The target is the ferredoxin reductase component of 3-ketosteroid-9-alpha-monooxygenase from Mycobacteriaceae.

Target sequence, possibly a single domain: MPEAGECAAVQTGVEAATVEVDVDGARHRLPWPRDQSLVDTMLDAGIDVPHSCREGHCGSCVATLTSGEVYMGSCDILEPHDRADGLILGCQARPVTPEVHVEF

Starting nanobody, numbered sequentially rather than by an antibody scheme: ELQLVESGGGLVQAGGSLTVSCAASGFTLRLRTTGWSRQAPGKERELVAAINRLGNIDYADTVKGRFTISRDNAKNTLYLQMNSLKPEDTAMYYCAARRRPRVVFRLEYYDYWGQGTQVTVSG

Modelled complex:
């Protein structure tokens, strides 16, 4: 499995979740399938995500996890202190808990 | 372990230019809102410039058009280029960073601070 050397916890049994995303003060509540990244979930719902990537997709997609838990397949660009501050990569994140709140 | 270190301050004549810099360690500047504040003698600290992860920039009205914030992601370093300096720009200049990536141009929302670098504008 892809656990060794990666930043994210191993996924538990949540099949689908609800995510509340705050994008510049506008709140959106979305069904969030387990097998879909947060960014893809938002784009499928017609919500513009920050996507001015000049260096790499994950850097522009960074957001703050304010409630709930996510796992990420790769988070090498996040320093330990970034993770302690609640930063997650929207293009890598998948839901762990049934409810997740994220601020962009 | 987390550190913000300013440098490049000094004495400059009115109308002159100066660039101050801030090297960050322990976290990644490009993933956060970061910025510069200043505190003149006897005055409250104020934000002068901020830049977020997307490159969106805000300036205080008092420096707009004269100051330019920028960053070098490869060096994890934030810059403030100051042109057309005035005596009222004399202050201790502080580098700051938010815990969160979203820009907020309000001083109380900045969590990490450097020790400051003095800029003195004579004349």

Every structure and every effect on binding here is a computer prediction, not a measurement.

The first design makes two substitutions in the binder's CDR3 loop, p.Arg99Lys and p.Tyr112Asp. In the starting nanobody, our initial working design, Arg99 forms a salt bridge with target Asp85, while Tyr112 rests against target His81 and Asp85 and hydrogen-bonds to both. Introduced into the binder, the pair gives a predicted affinity that is compromised. No reliable bound arrangement emerges. A shorter cation and a new negative charge near target Asp85 could each be responsible.

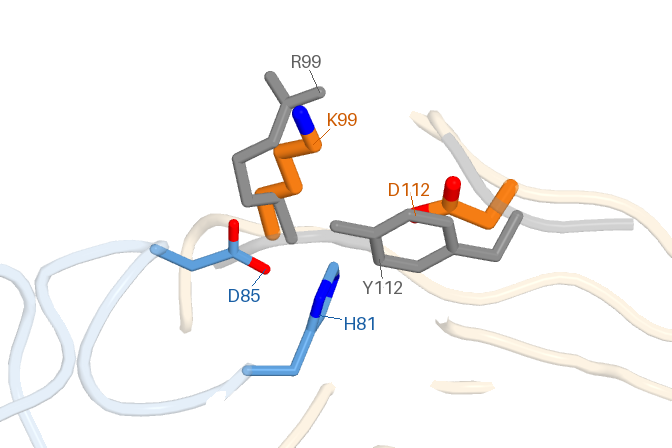
Binder substitutions p.Arg99Lys and p.Tyr112Asp, with old side chains in gray, new ones in orange, and target His81 and Asp85 in blue. Only one of the repeated predictions is pictured each time, with dashes for its possible hydrogen bonds; the text goes by what most predictions agree on, which may be fewer bonds.

The next design changes only binder Arg99, the partner of target Asp85, through p.Arg99Tyr. This substitution seems to diminish predicted affinity greatly. The binder can no longer be placed with confidence. Tyrosine offers bulk and a hydroxyl but no positive charge, so loss of the salt bridge is a likely cause.

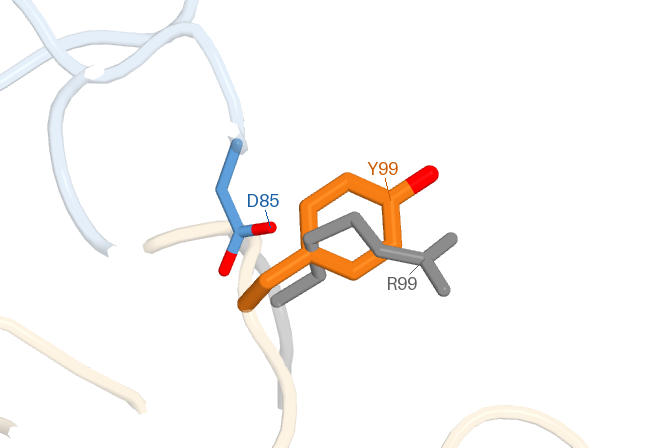
Binder substitution p.Arg99Tyr beside target Asp85.

Also in CDR3, p.Arg100Tyr is paired with p.Tyr112Val. Binder Arg100 lies against target Thr64 and forms a salt bridge with Glu103, while binder Tyr112 engages target His81 and Asp85. Carrying both substitutions, the modelled complex appears far less stable than that of the working design. Its geometry is uncertain, but tyrosine cannot keep the salt bridge and valine has no side-chain hydrogen bonding, so either change may contribute.

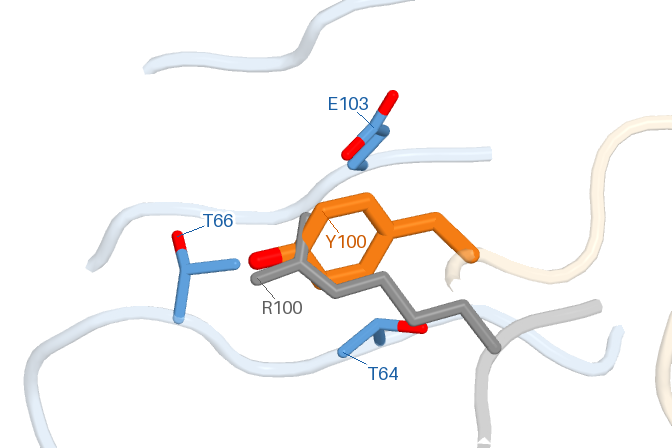
Binder substitution p.Arg100Tyr with target Thr64, Thr66 and Glu103.

Now consider p.Gly26Arg in CDR1 with p.Arg53Lys in CDR2. Binder Gly26 only grazes target Glu79 and His81, whereas binder Arg53 leans on target Val62 and hydrogen-bonds to the backbone of Ser60 and Val62. With these substitutions, predicted binding is essentially unaffected, and neither is kept. Arg26 remains peripheral despite the nearby acid. Lys53 retains the packing and the bond to target Ser60, suggesting that the other backbone bond is dispensable.

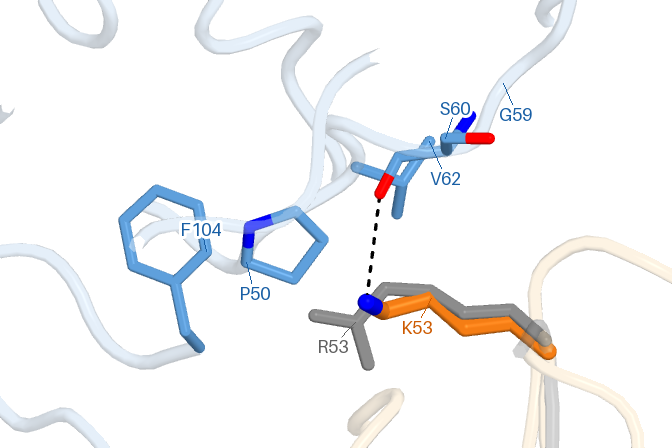
Binder substitution p.Arg53Lys near target Gly59, Ser60 and Val62.

Another design combines p.Arg53Tyr, at that same backbone-bonding arginine, with p.Tyr110Phe, at a CDR3 position without lasting target contact. For predicted binding, the combination is neutral, and the working design stays. Binder Tyr53 still touches target Val62 but makes neither backbone bond, and binder Phe110 stays unengaged. Packing may therefore be enough at position 53 in this setting.

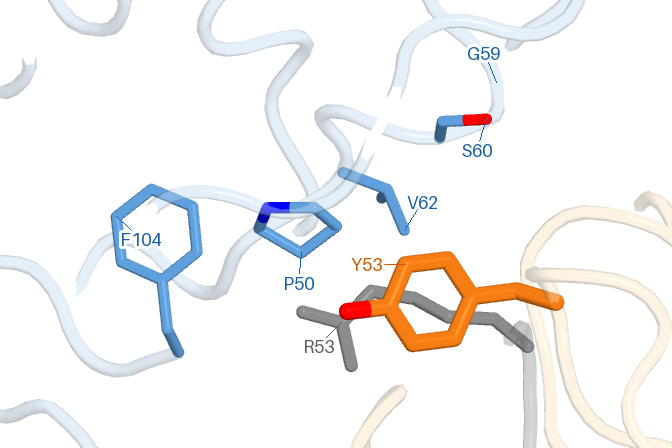
Binder substitution p.Arg53Tyr near target Gly59, Ser60 and Val62.

In CDR1, p.Thr28Val replaces a hydroxyl with a methyl group on a residue that lightly brushes target Ile77, Glu79 and Asp82. Introduced alone, it gives a computed affinity that is conserved, and it is not adopted. Val28 settles against target Glu79, and its backbone hydrogen-bonds to target Asp82. Meanwhile binder Leu31 loses its contact with target Val62, so gains and losses may cancel.

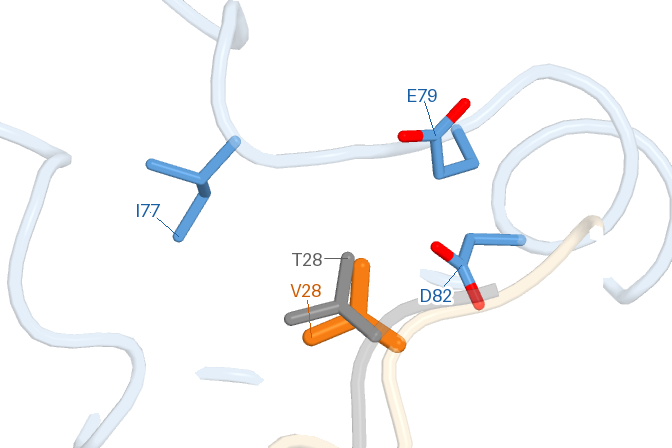
Binder substitution p.Thr28Val with target Ile77, Glu79 and Asp82.

The substitution p.Leu31Arg puts a charge where a CDR1 leucine sits against target Gly59, Val62 and Ile77. It seems to leave predicted affinity intact, and the working design is unchanged. However, the binder docks differently, with its Arg31 forming a salt bridge to target Asp85. A similar outcome can thus conceal a different interface, and this one does not show that arginine suits the original nonpolar patch.

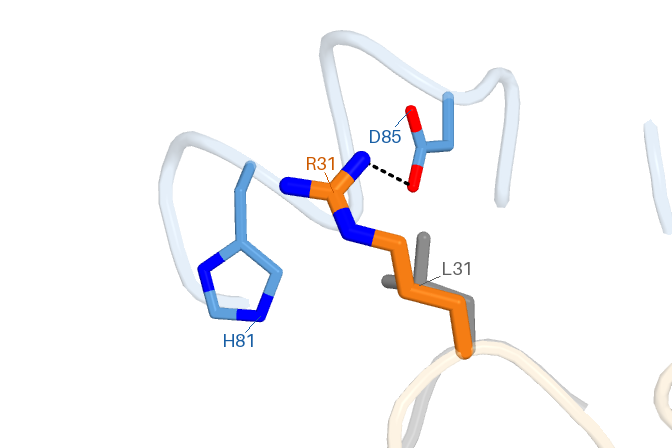
Binder substitution p.Leu31Arg with target His81 and Asp85, the old binder superimposed on the new pose.

Back in CDR3, p.Arg99Tyr and p.Tyr112Leu replace two partners of target Asp85, the second of which also bonds to target His81. With this pair, the predicted complex appears much less stable than that of the working design. No dependable docking is found. Since p.Arg99Tyr alone already causes a large loss, we learn little about the leucine except that it offers no rescue.

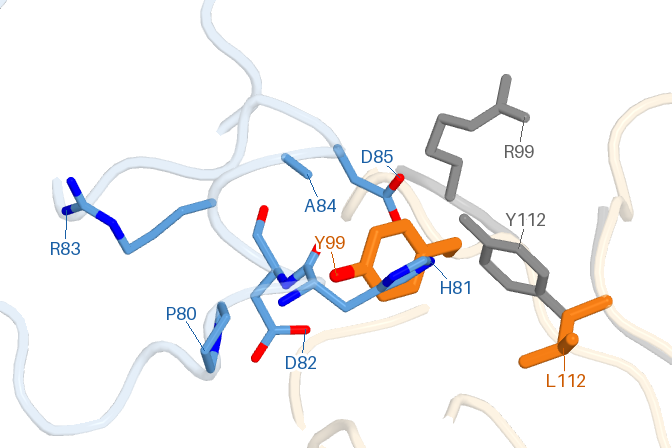
Binder substitutions p.Arg99Tyr and p.Tyr112Leu, overlaid on the earlier pose near target His81, Asp82 and Asp85.

The single substitution p.Tyr112Asn isolates the tyrosine that meets target His81 and Asp85. Here, predicted binding suffers. The new contacts cannot be assigned reliably. Asparagine can form hydrogen bonds, but it is shorter and has no ring, which suggests that this position needs reach or packing surface as well as polarity.

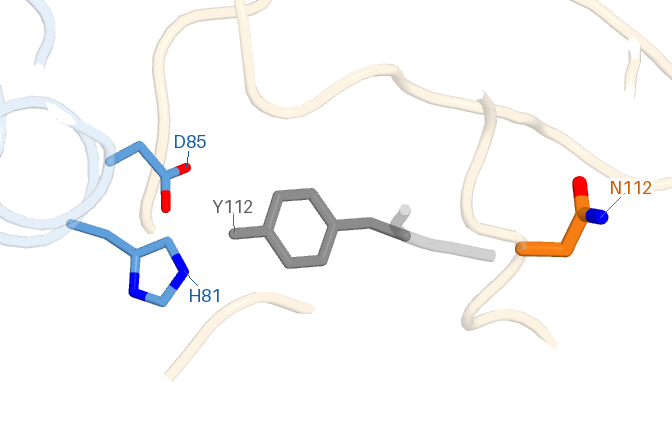
Binder substitution p.Tyr112Asn, overlaid on the earlier pose beside target His81 and Asp85.

Next come p.Arg30Ser in CDR1 and p.Leu54Phe in CDR2. Binder Arg30 skims target Gly59 and Ile77, and binder Leu54 rests on target Pro50 and Ser60. For binding to the target, the pair is predicted to be neutral, and it is not carried forward. Ser30 has no persistent contact, Phe54 keeps the leucine's partners, and binder Arg102 gains a hydrogen bond to the backbone of target Asp22. Position 54 apparently has room for a larger hydrophobic group.

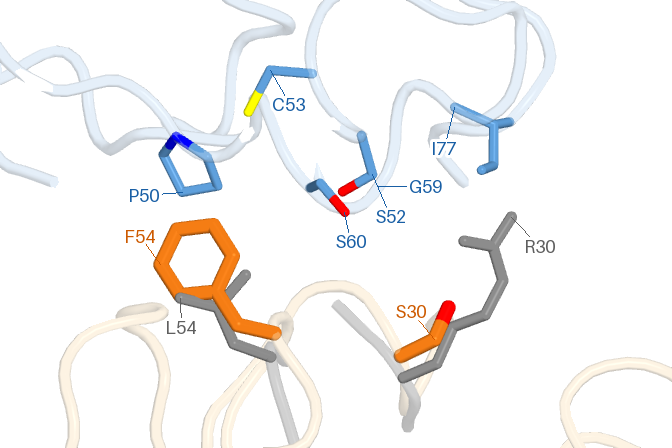
Binder substitutions p.Leu54Phe and p.Arg30Ser with target Pro50, Ser60, Gly59 and Ile77.

The following design joins p.Arg32Asn in CDR1 to p.Pro101Met in CDR3. Binder Arg32 forms salt bridges with target Asp82 and Asp85 and touches Leu87, while binder Pro101 fits against target Val62 and Ala63. Together, the substitutions give a predicted affinity that is severely compromised. There is no trustworthy bound structure to inspect. Lost charge pairing and a longer side chain in place of the rigid proline are both plausible causes.

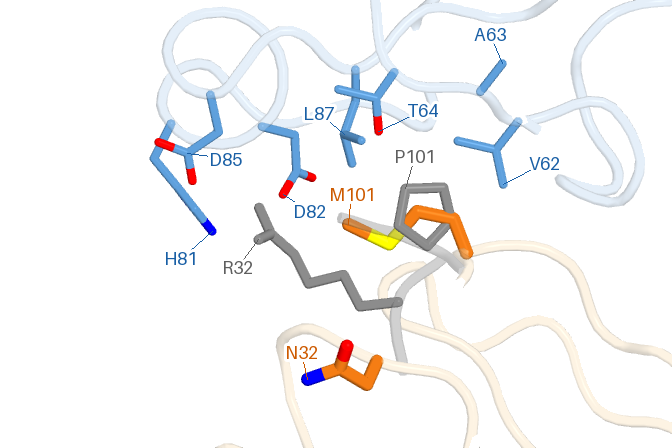
Binder substitutions p.Pro101Met and p.Arg32Asn with target Val62, Ala63, Asp82, Asp85 and Leu87.

In CDR3, p.Arg102Ala removes a salt-bridge partner of target Glu103, and p.Tyr110Phe again alters a residue with no stable contact. The pair seems to diminish computed affinity. The binder's placement becomes uncertain. Because p.Tyr110Phe is tolerated in an earlier pairing, the missing arginine is the likelier cause, although it is not tested alone.

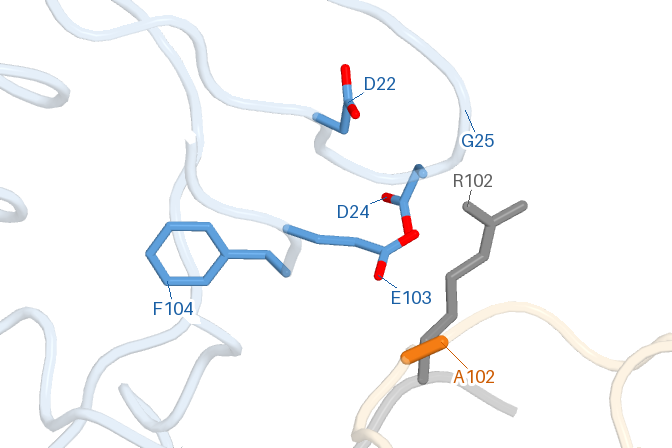
Binder substitution p.Arg102Ala near target Asp22, Glu103 and Phe104.

Two CDR1 neighbours change together in p.Arg30Phe and p.Leu31Ile. Binder Arg30 has only glancing contact with target Gly59 and Ile77, while binder Leu31 covers target Gly59, Val62 and Ile77. Carrying the pair, the modelled complex appears more stable, and this becomes the working design. Phe30 lightly meets target His57, Cys58 and Ile77, and Ile31 lies against target Val62, Asp82 and Leu87, though binder Pro101 loses touch with target Ala63. The ring and the differently branched side chain may fit this surface better, but their contributions cannot be separated.

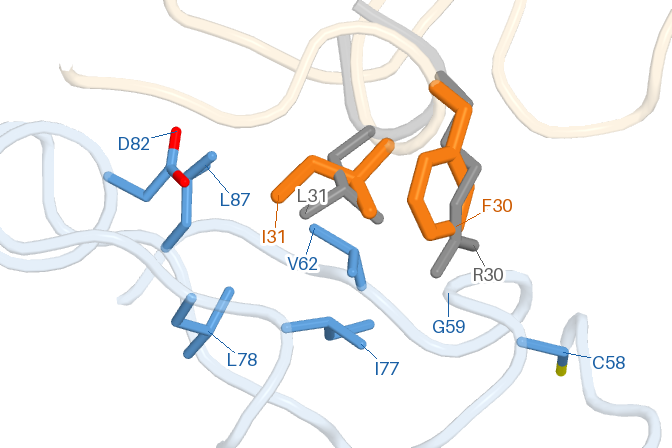
Binder substitutions p.Leu31Ile and p.Arg30Phe with target Cys58, Val62, Ile77, Asp82 and Leu87.

From that design, p.Phe30Met and p.Ile31Met replace the ring near target Cys58 and the isoleucine on target Val62, Asp82 and Leu87. With the two methionines, predicted binding suffers, so binder Phe30 and Ile31 stay. Met30 grazes target His57 and Gly59, Met31 contacts target Gly59, Val62, Ile77 and Leu78, and binder Arg102 gains packing against target Glu103. These contacts do not readily explain the loss, though flexible methionines may cost more to hold in place.

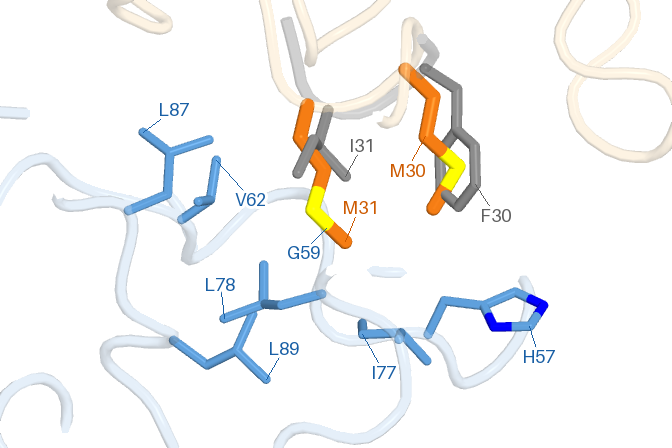
Binder substitutions p.Ile31Met and p.Phe30Met with target His57, Gly59, Val62, Ile77 and Leu78.

The next design carries p.Gly26Ala and p.Pro101Ser. Binder Gly26 is at the fringe of target Glu79 and His81, and binder Pro101 now rests only on target Val62. For predicted binding, the pair is beneficial, and both substitutions enter the working design. Ala26 makes a backbone-to-backbone hydrogen bond with target His81. Ser101 touches target Val62 and Ala63, hydrogen-bonds with Thr64 through backbone and side chain, and bonds to the backbone of Glu103. Serine supplies a hydroxyl and a backbone NH that proline lacks, while alanine may steady CDR1, so either could contribute.

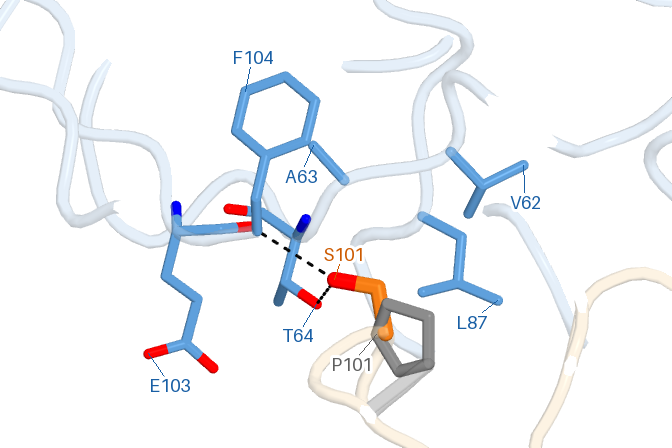
Binder substitution p.Pro101Ser with target Val62, Ala63, Thr64 and Glu103.

Now p.Arg53His is combined with p.Arg99Asn. In the working design, Arg53 lies on target Gly59 and Val62 and bonds to the backbone of Ser60 and Val62, while binder Arg99 pairs with target Asp85. Introduced together, the substitutions give a predicted affinity that is compromised, and they are dropped. His53 touches target Ser60 and Val62 without the hydrogen bonds, and Asn99 touches target Asp85 without the salt bridge. Binder Phe30 also loses its packing against target Cys58, as does binder Ser101 against target Val62 and Ala63. The lost charge pair fits earlier results, but the damage may be shared.

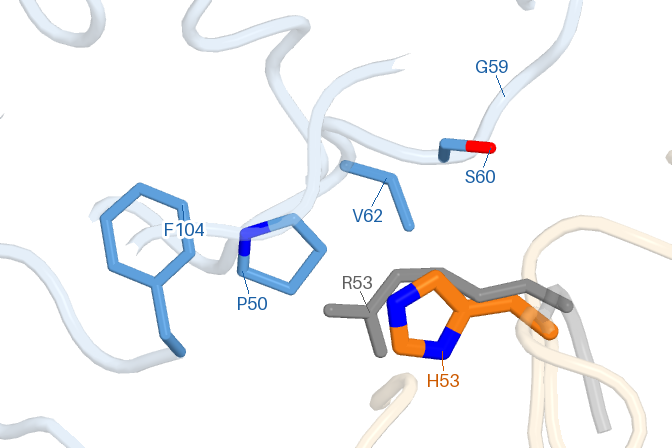
Binder substitution p.Arg53His near target Gly59, Ser60 and Val62.

Another design pairs p.Phe27His with p.Arg99Lys. Binder Phe27, in CDR1, makes only marginal contact with target Glu79, His81 and Asp82, and binder Arg99 holds target Asp85. The pair seems to diminish predicted affinity sharply and is not retained. No convincing complex results. Lysine preserves the charge, so arginine's shape may matter, or the phenylalanine may support the fold of its loop.

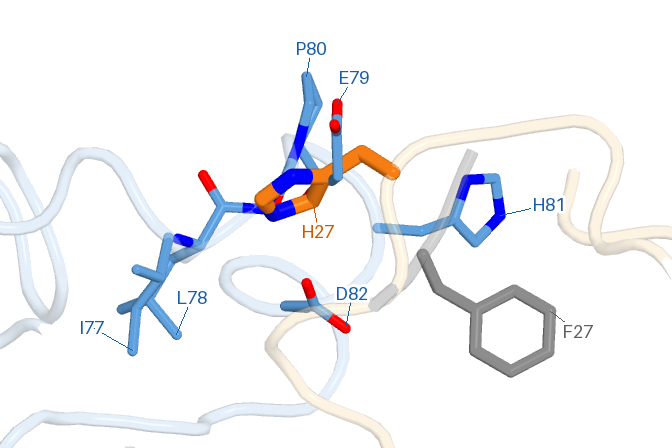
Binder substitution p.Phe27His, overlaid on the earlier pose near target Glu79, His81 and Asp82.

In CDR2, p.Asn52Asp puts a negative charge on a residue with no sustained target contact. Carrying it, the modelled complex appears more stable than that of the working design, and the substitution is kept. Binder Asp52 makes no sustained contact either, so direct contacts do not explain the gain. An effect on the shape of the loop is one possibility.

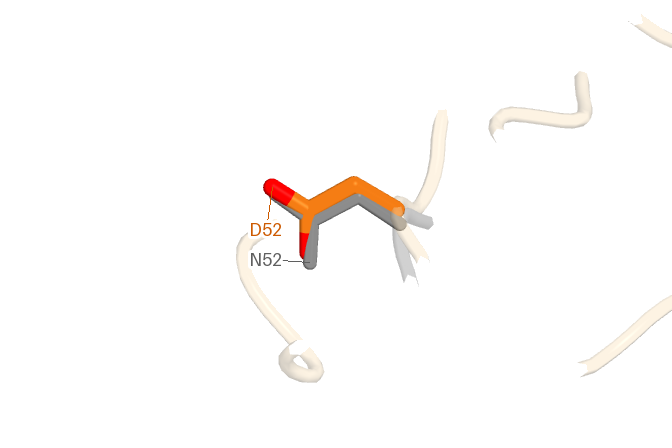
Binder substitution p.Asn52Asp, with no target residue close enough to be drawn.

This design is the best overall, carrying p.Gly26Ala, p.Arg30Phe, p.Leu31Ile, p.Asn52Asp and p.Pro101Ser. Its predicted binding is far better than that of the starting nanobody, although confidence in the modelled interface is moderate.

Final sequence: ELQLVESGGGLVQAGGSLTVSCAASAFTLFIRTTGWSRQAPGKERELVAAIDRLGNIDYADTVKGRFTISRDNAKNTLYLQMNSLKPEDTAMYYCAARRRSRVVFRLEYYDYWGQGTQVTVSG

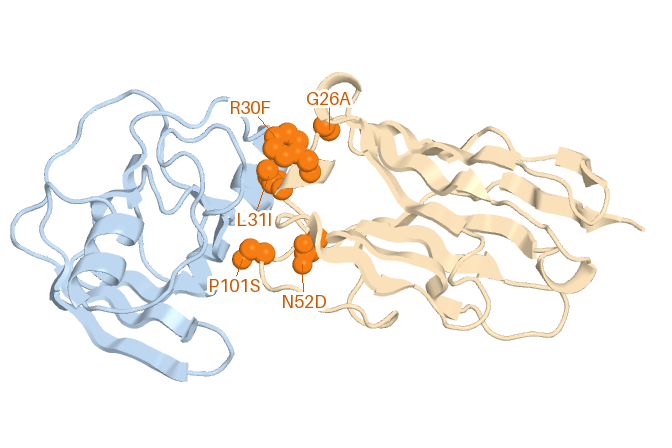
The whole final complex, with the target in pale blue, the binder in pale orange, and side chains that differ from the start as orange spheres.

The predictions favor a binder that meets this target's acidic residues with arginines. Binder Arg32 and Arg99 engage the target helix bearing Asp82 and Asp85, supported by binder Tyr112, which hydrogen-bonds to target His81 and Asp85. Binder Arg100 and Arg102 pair with target Glu103 on a strand, and in the final model Arg102 also reaches target Asp22 and Phe104. Single substitutions support keeping Arg99 and Tyr112, whereas the evidence for the other arginines comes from paired changes.

Alongside these charges, the predictions favor shaped hydrophobic side chains: binder Phe30 against target Cys58 and Ile77, binder Ile31 against target Val62 and Leu87, and leucine or phenylalanine at binder position 54 against target Pro50. They also favor a small hydrogen-bonding serine at binder position 101, facing target Thr64, together with alanine at binder position 26. Aspartate is preferred at binder position 52, apparently for an indirect reason, while position 53 tolerates lysine or tyrosine in the pairs tried.

The changes to avoid are those that remove the binder's salt-bridging arginines, shorten its Tyr112, or put methionines at both positions 30 and 31. Even lysine should not be assumed to stand in for binder Arg99, since both designs containing that substitution are predicted to bind less well.